Designing a minibinder against a bacterial Mrr domain protein

A tryptophan, with its broad two-ring side chain, is the most distinctive residue of the site considered here. It belongs to a bacterial restriction endonuclease type IV Mrr domain-containing protein, and it lies on a largely helical surface that mixes hydrophobic side chains with lysine and arginine. All structures here are computed, and each outcome reflects a predicted score for the interface, not a measured affinity.

Target sequence: MKKSQAKGYLLEIVLAKLLKVNGYDLVTSTDNEDNEIVDLPRNGLNIKGRGAYHQFDSLGTFRITPPFTHPIRLFLEAKFYTSNKVGIDRVRMGIGILQDVNTNYSTVTMSDKELKLPKYNYNYAIFSTSGFTGDAQRLALAHKIRLIDLSSGYYSWITFFINQIVDRLFVYLS

Starting binder sequence: SPLSAEEIIKVNRALLDVIKDAIEKGLSIKEILERLADVIEKAIELYYLENKKDHFFFDNFKKD

Backbone model:
């Protein structure tokens, strides 16, 4: 594992652990009832959309469903970059994934009629250690993609610790 | 700084202790990173408790 891969992996695990302590159950295995979470050869866990299968970094199901709503699922994507801002293309991918999974309705039969029912209310969050371009921010706002900038301000200390401790770890391992 | 100097020192010491112990036990890189993630996650929880934040992470757009 290269040092840069270790930094990205560490960020991903930290954020997944944060989901768990904030009331989410991580999706870590296939489902039996809806066959929506599948294990594909060489791809691992995927979520089945209306038209495609999608890989994900982290996906959490919120343990509590408020009355009169669908269960909430959150995609969490983590990008550990040193200088390049996350661009519009990552937001486009998030929008595409959300559209495909949120329109993958279950079909049930009631009184000899087929009804299409939503399963989950899917949301998408992107964390970046290098921030986001203006175009990415505008597109995300338009489509309710959550963007969390770890490059400065209130969250930059997380990036600082990851950089420092992984650099130190690789000194010990060399 | 969102953490005090004392808290920064404590977090750094805890992270280094994880590395030392994990190397002595011959753990894999992935196992070491899992243990480091536990320390960092705990630091984030303490930050939120001390600053009385209701939610983790809000959208924080950077003006160009």
């Amino acid at each position: 594992m290269k040092k840069s891969q270790a930094k990205g992996y560490l960020l991903e695990i930290v954020l997944a652990k944060l989901l768990k302590v904030n009331g989410y159950d991580l999706v870590t295995s296939t489902d039996n009832e809806d066959n929506e979470i599948v294990d594909l050869p060489r791809n691992g866990l995927n979520i089945k959309g209306r038209g495609a299968y999608h890989q994900f970094d982290s996906l959490g199901t919120f343990r509590i469903t408020p009355p009169f709503t669908h269960p909430i699922r959150l995609f969490l994507e983590a990008k550990f970059y040193t200088s390049n801002k996350v661009g519009i293309d990552r937001v486009r991918m998030g929008i595409g994934i959300l559209q495909d999974v949120n329109t993958n309705y279950s079909t049930v039969t009631m009184s000899d009629k087929e009804l299409k029912l939503p399963k989950y209310n899917y949301n998408y969050a992107i964390f970046s250690t290098s921030g986001f371009t203006g175009d990415a921010q505008r597109l995300a706002l338009a489509h309710k993609i959550r963007l969390i900038d770890l490059s400065s301000g209130y969250y930059s200390w997380i990036t600082f610790f990851i950089n420092q401790i992984v650099d130190r770890l690789f000194v010990y391992l060399s | 700084s969102p953490l005090s100097a004392e808290e920064i020192i404590k977090v750094n010491r805890a992270l280094l202790d994880v590395i030392k112990d994990a190397i002595e036990k011959g753990l894999s890189i992935k196992e070491i990173l899992e243990r480091l993630a536990d320390v960092i996650e705990k630091a984030i929880e303490l930050y939120y408790l001390e600053n009385k934040k209701d939610h983790f992470f809000f959208d924080n757009f950077k003006k160009d």

The 64-residue binder begins with two helices and a tail against the target. Helix 1 lies along target F161, I165, R168, L169 and Y172. Helix 2 covers the target helix bearing Y9, V14 and K17 and reaches the tryptophan, W157. Each mutant is made from, and compared with, the best design so far, called the parent.

The first mutant combines I40E in helix 2 with F58Y in the tail, and predicted affinity falls sharply. I40 rests against target L10 and V14, whereas glutamate keeps only V14. The backbone hydrogen bond from binder position 58 to target Y155 also disappears. Burying a carboxylate among hydrophobic residues is probably costly, although the effects of the two swaps cannot be separated. Both are discarded.

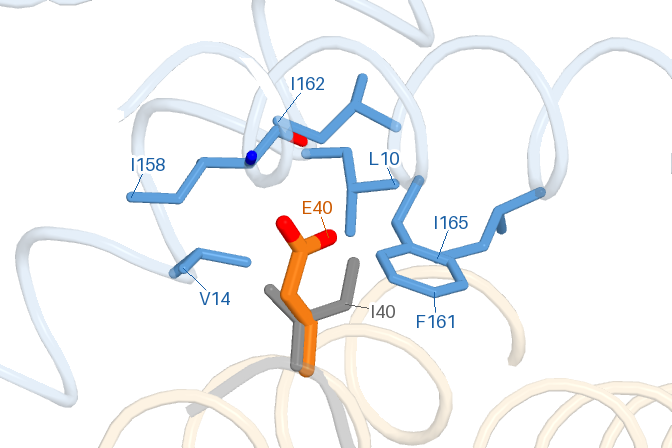
I40E is shown with the old side chain in gray, the new one in orange, and target L10, V14, I158, F161, I162 and I165 in blue. In every panel, a dashed line is a polar contact in that particular model; the text follows the consensus of the predictions, so the two can differ.

Pairing I19L in helix 1 with F61P in the tail leaves the ranking about the same. Leucine preserves the contacts with target I165, L169 and Y172 and adds R168, while proline gives up the phenylalanine's contacts with target Q137, L141 and L147. Either that tail patch contributes little or the changes offset each other. The starting design remains the parent.

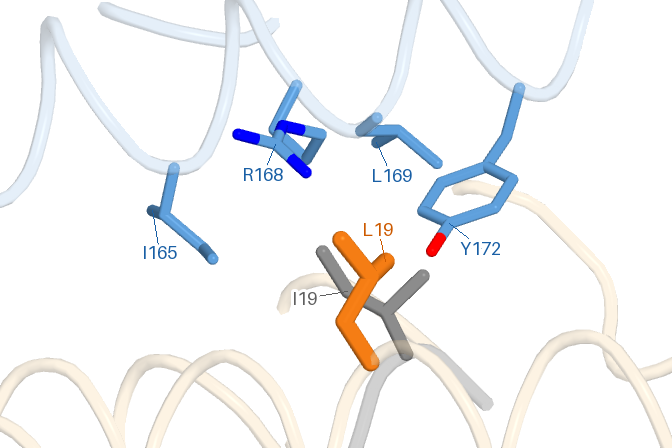
I19L is shown beside target I165, R168, L169 and Y172.

I40F, on its own, is predicted to boost binding. The ring keeps target V14, lets go of L10 and reaches F161 and I162, so it spans two target helices. Nearby, the salt bridge from binder E34 to target K17 gives way to one from binder E41, and E34 forms a hydrogen bond with target Y9. The larger aromatic side chain probably fills the hydrophobic space between the helices more completely than isoleucine does. This mutant becomes the parent.

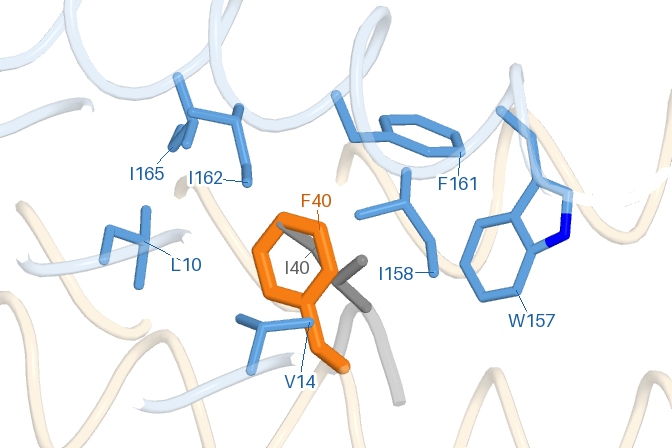
I40F is shown among target L10, V14, W157, I158, F161, I162 and I165.

With D64Q, at the binder's C terminus, predicted affinity is essentially unchanged. Neither side chain holds a lasting contact with the target, so removing the charge has little to act on. The parent keeps D64.

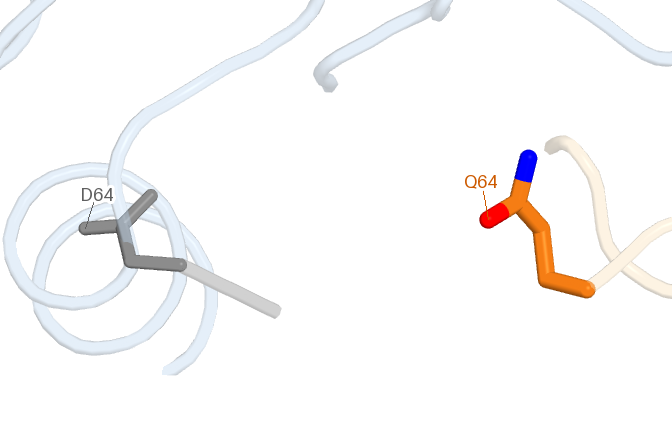
D64Q is shown with the old binder laid onto the new pose and no target residue close enough to draw.

I19V in helix 1 ranks level with the parent and is not retained. Valine is a carbon smaller than isoleucine, yet it still meets target I165, L169 and Y172. This patch appears to accept some variation in the size of an aliphatic side chain.

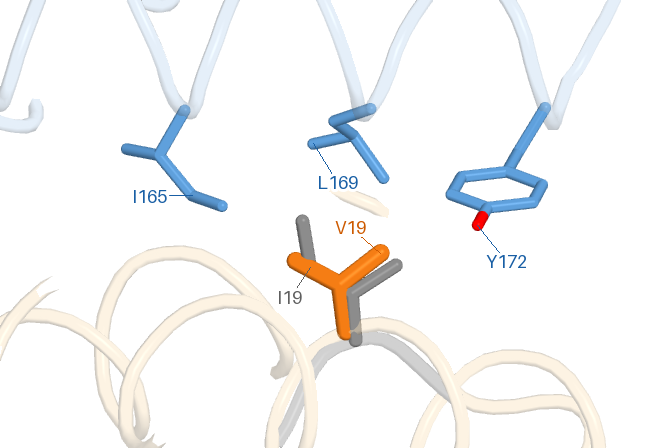
I19V is shown with target I165, L169 and Y172.

The calculation neither favors nor disfavors E45L in helix 2. Glutamate and leucine both lean on target V21. The methylene groups of glutamate may already supply what this contact needs, leaving little for a fully nonpolar residue to add. E45 stays.

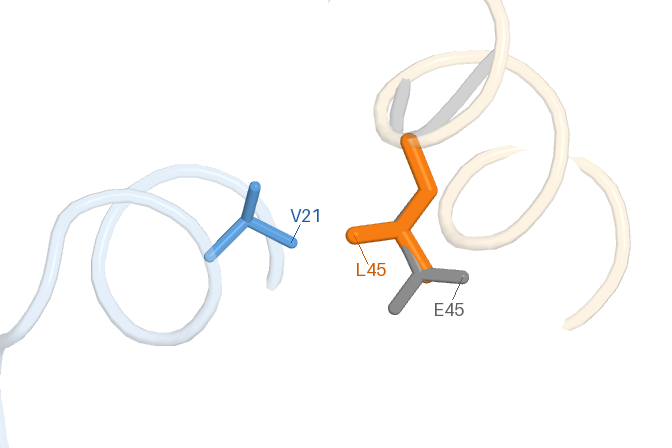
E45L is shown next to target V21.

A mutant carrying I32Y and F40L, both in helix 2, is far inferior by the score. Tyrosine keeps target L169 and adds L173. Leucine at binder position 40 touches target L10, V14 and F161 but falls short of I162. Losing the ring may leave the space between the target helices underfilled, or the bulky, more polar tyrosine may fit poorly, and this pair cannot tell us which. Neither swap is kept.

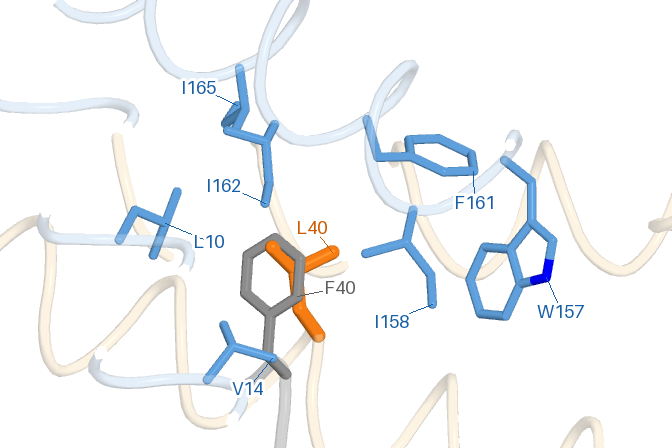
F40L is shown among target L10, V14, W157, I158, F161, I162 and I165.

I32L alone makes no appreciable difference to predicted binding. Leucine sits against target L169 as isoleucine does, which suggests that the position of the branch matters little. The result says nothing about whether tyrosine is tolerated here, and the parent keeps I32.

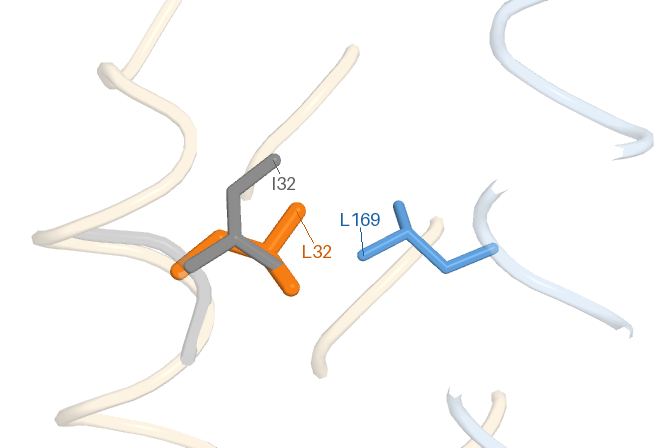
I32L is shown against target L169.

When Y47L in helix 2 is combined with K62G in the tail, predicted affinity rises. Tyrosine contacts target Y154 and W157, while leucine keeps only W157. Target Y154 gains other partners, packing with binder P2 and hydrogen bonding to binder N51, and binder F40 now reaches target W157. In the tail, position 62 loses its backbone hydrogen bond to target Q137. The smaller leucine may let the binder settle around the tryptophan, but glycine's flexibility could also contribute, so the credit belongs to the pair. Both swaps enter the new parent.

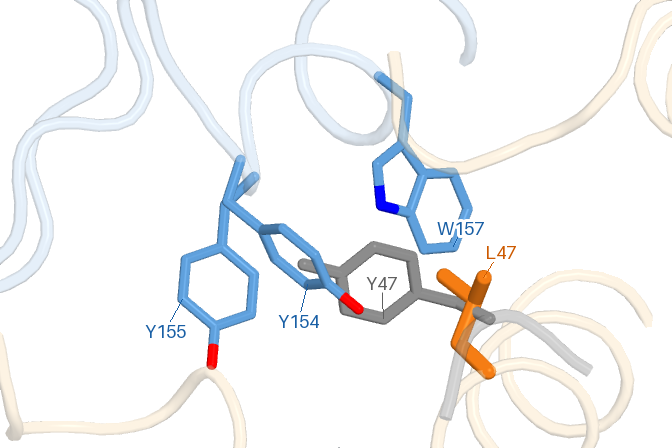
Y47L is shown with target Y154, Y155 and W157.

The tail swap N60H ranks about the same as this parent. Although N60 contacts the target in the starting design, it no longer does so consistently, and neither does histidine. The hydrogen bond from binder N51 to target Y154 is lost without evident cost, which suggests that it is dispensable. N60 is retained.

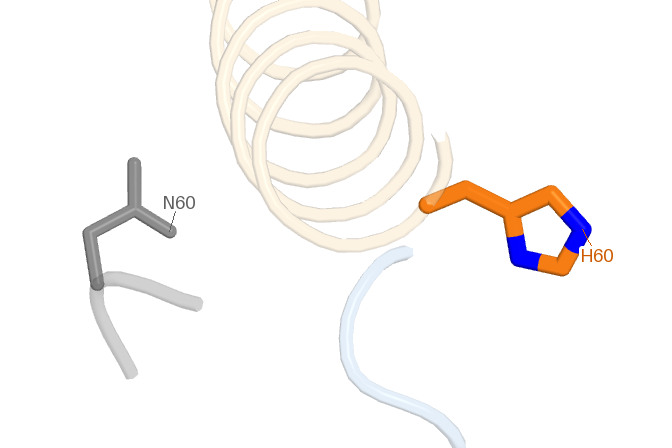
N60H is shown with the old binder superposed on the new pose and no target residue within drawing range.

Predicted affinity holds steady with D64N. Asparagine is a neutral near-match for aspartate in shape, and neither engages the target from the end of the tail. The swap is set aside.

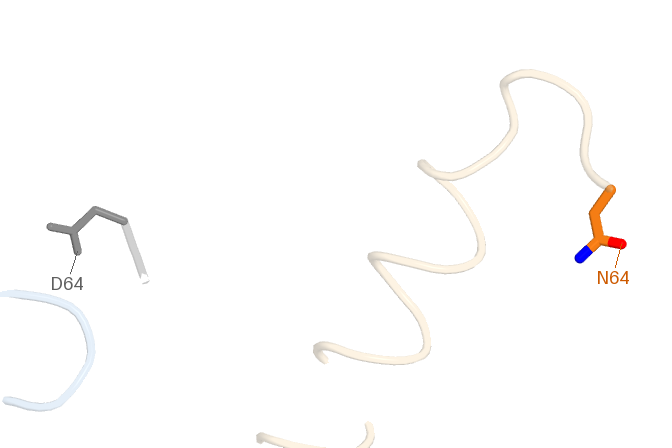
D64N is shown with the old binder overlaid on the new pose and no target residue near enough to include.

F57Y, also in the tail, is equivalent to the parent by the score. F57 begins against a hydrophobic patch that includes target L15, L18 and F127, but in the present parent it has no stable partner. The added hydroxyl finds none either, and the parent stands.

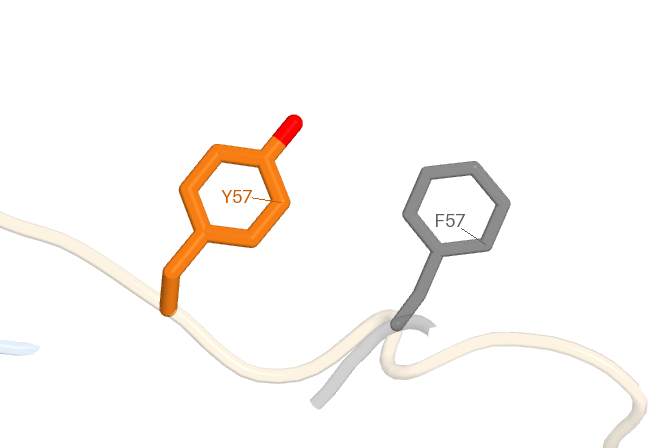
F57Y is shown with the old binder placed on the new pose and no target residue close enough to appear.

Together, E34M and A37E in helix 2 are strongly disfavored by the calculation. Methionine loses the glutamate's hydrogen bond to target Y9 and only grazes that residue. E37 keeps the alanine's contacts with target I13 and K17 and forms a salt bridge to K17, but binder D38 loses its own bridge to that lysine, and the whole binder shifts. A long charged side chain may crowd a spot suited to alanine, though the missing hydrogen bond could matter too. A new salt bridge need not be a net gain, and both swaps are dropped.

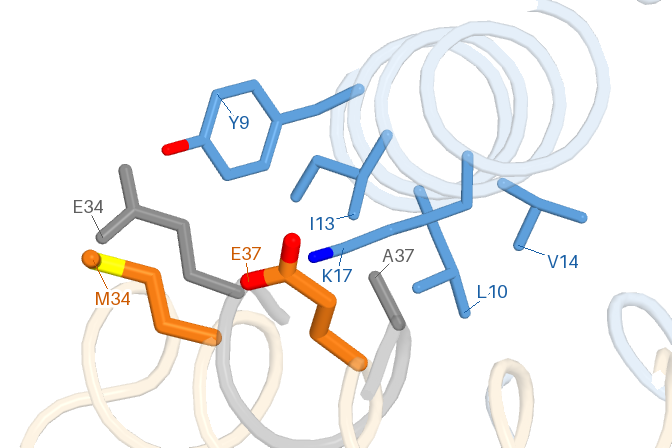
A37E and E34M are shown with target Y9, L10, I13, V14 and K17.

I19L, this time alone, leaves predicted binding about where it is. Leucine again adds target R168 to I165, L169 and Y172, while binder I8 slips off target F161 and binder F40 off target W157. Isoleucine, valine and leucine thus appear roughly interchangeable at this helix 1 position, and I19 stays.

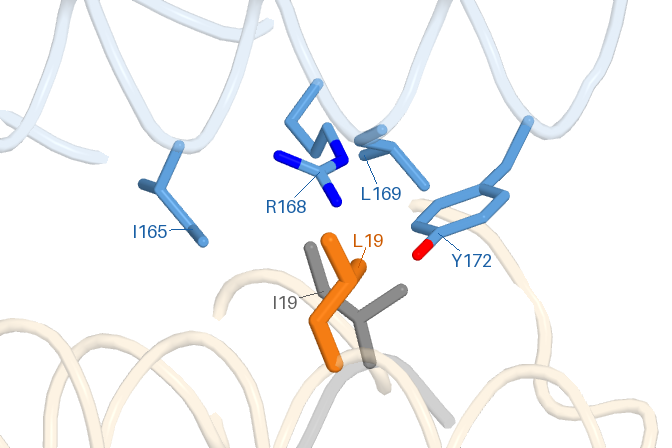
I19L is shown alongside target I165, R168, L169 and Y172.

The mutant with L36I in helix 2 and D54N in the tail ranks on a par with the parent. Isoleucine holds on to target I165 and adds L10, while binder position 54 makes no persistent contact in either form. The extra hydrophobic contact brings no visible benefit in this pair, and neither swap is carried forward.

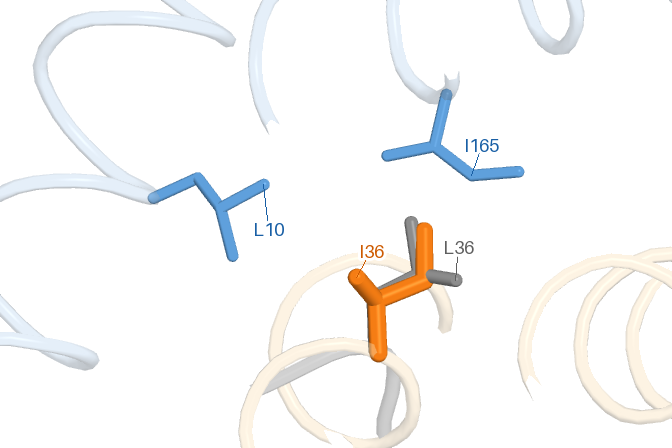
L36I is shown with target L10 and I165.

K20E in helix 1 is predicted neither to boost nor to diminish binding. Lysine and glutamate each merely brush target Y172, so the position is probably too peripheral for a charge reversal to register. The binder keeps its lysine.

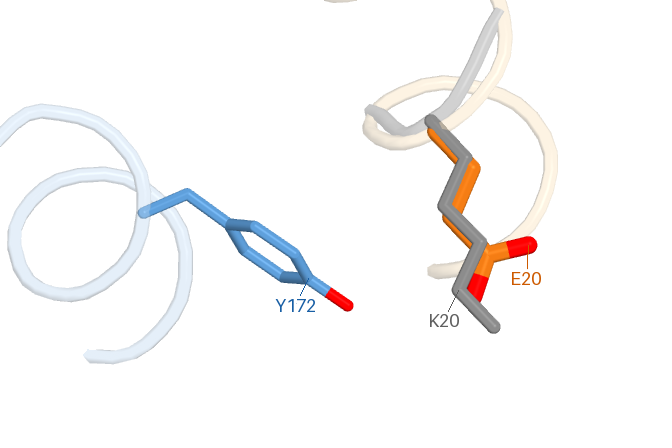
Binder swap K20E is shown near target Y172.

Combining F57Y with K63Q gives no clear change in rank. Both tail positions lack settled contacts with the target before and after, which is consistent with the other neutral swaps in this region. The parent is unchanged.

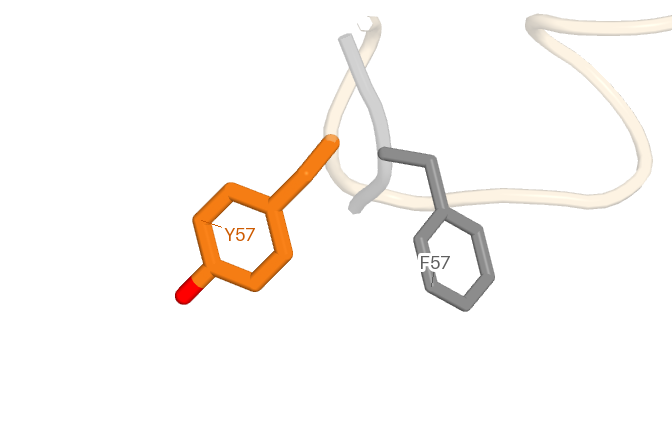
F57Y is shown with no target residue close enough to draw.

The best design overall carries I40F, Y47L and K62G. It ranks higher than the starting design, and its interface is predicted with confidence.

Final binder sequence: SPLSAEEIIKVNRALLDVIKDAIEKGLSIKEILERLADVFEKAIELLYLENKKDHFFFDNFGKD

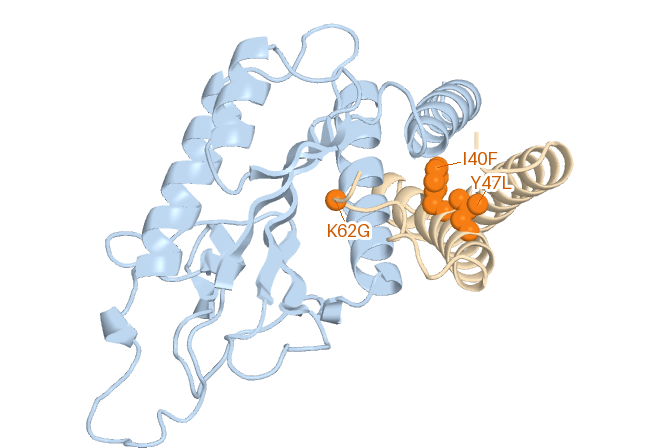
The final complex is shown with the target in pale blue, the binder in pale orange, and the side chains changed by I40F, Y47L and K62G as orange spheres.

Against this target, the predictions favor a hydrophobic face built from both binder helices. The clearest preference is for phenylalanine at position 40, where it touches target V14, W157, I158, F161 and I162. Binder A43, I44 and L47 also gather around target W157, with leucine at 47 supported only in combination with glycine at 62. Aliphatic residues at binder positions 15, 19, 32 and 36 cover the target strip from F161 to Y172, and conservative swaps at the last three are tolerated.

Polar contacts border this face: binder E34 hydrogen bonds to target Y9, and binder D38 and E41 pair with target K17. The predictions favor keeping these acids, with a small residue at binder position 37. They argue against glutamate or leucine at 40, tyrosine at 32, methionine at 34 and glutamate at 37, although each of these is seen only in a double mutant. The tail makes no stable contact in the final model and swaps confined to it are neutral, so predicted binding rests mainly on how well the two helices fit the target.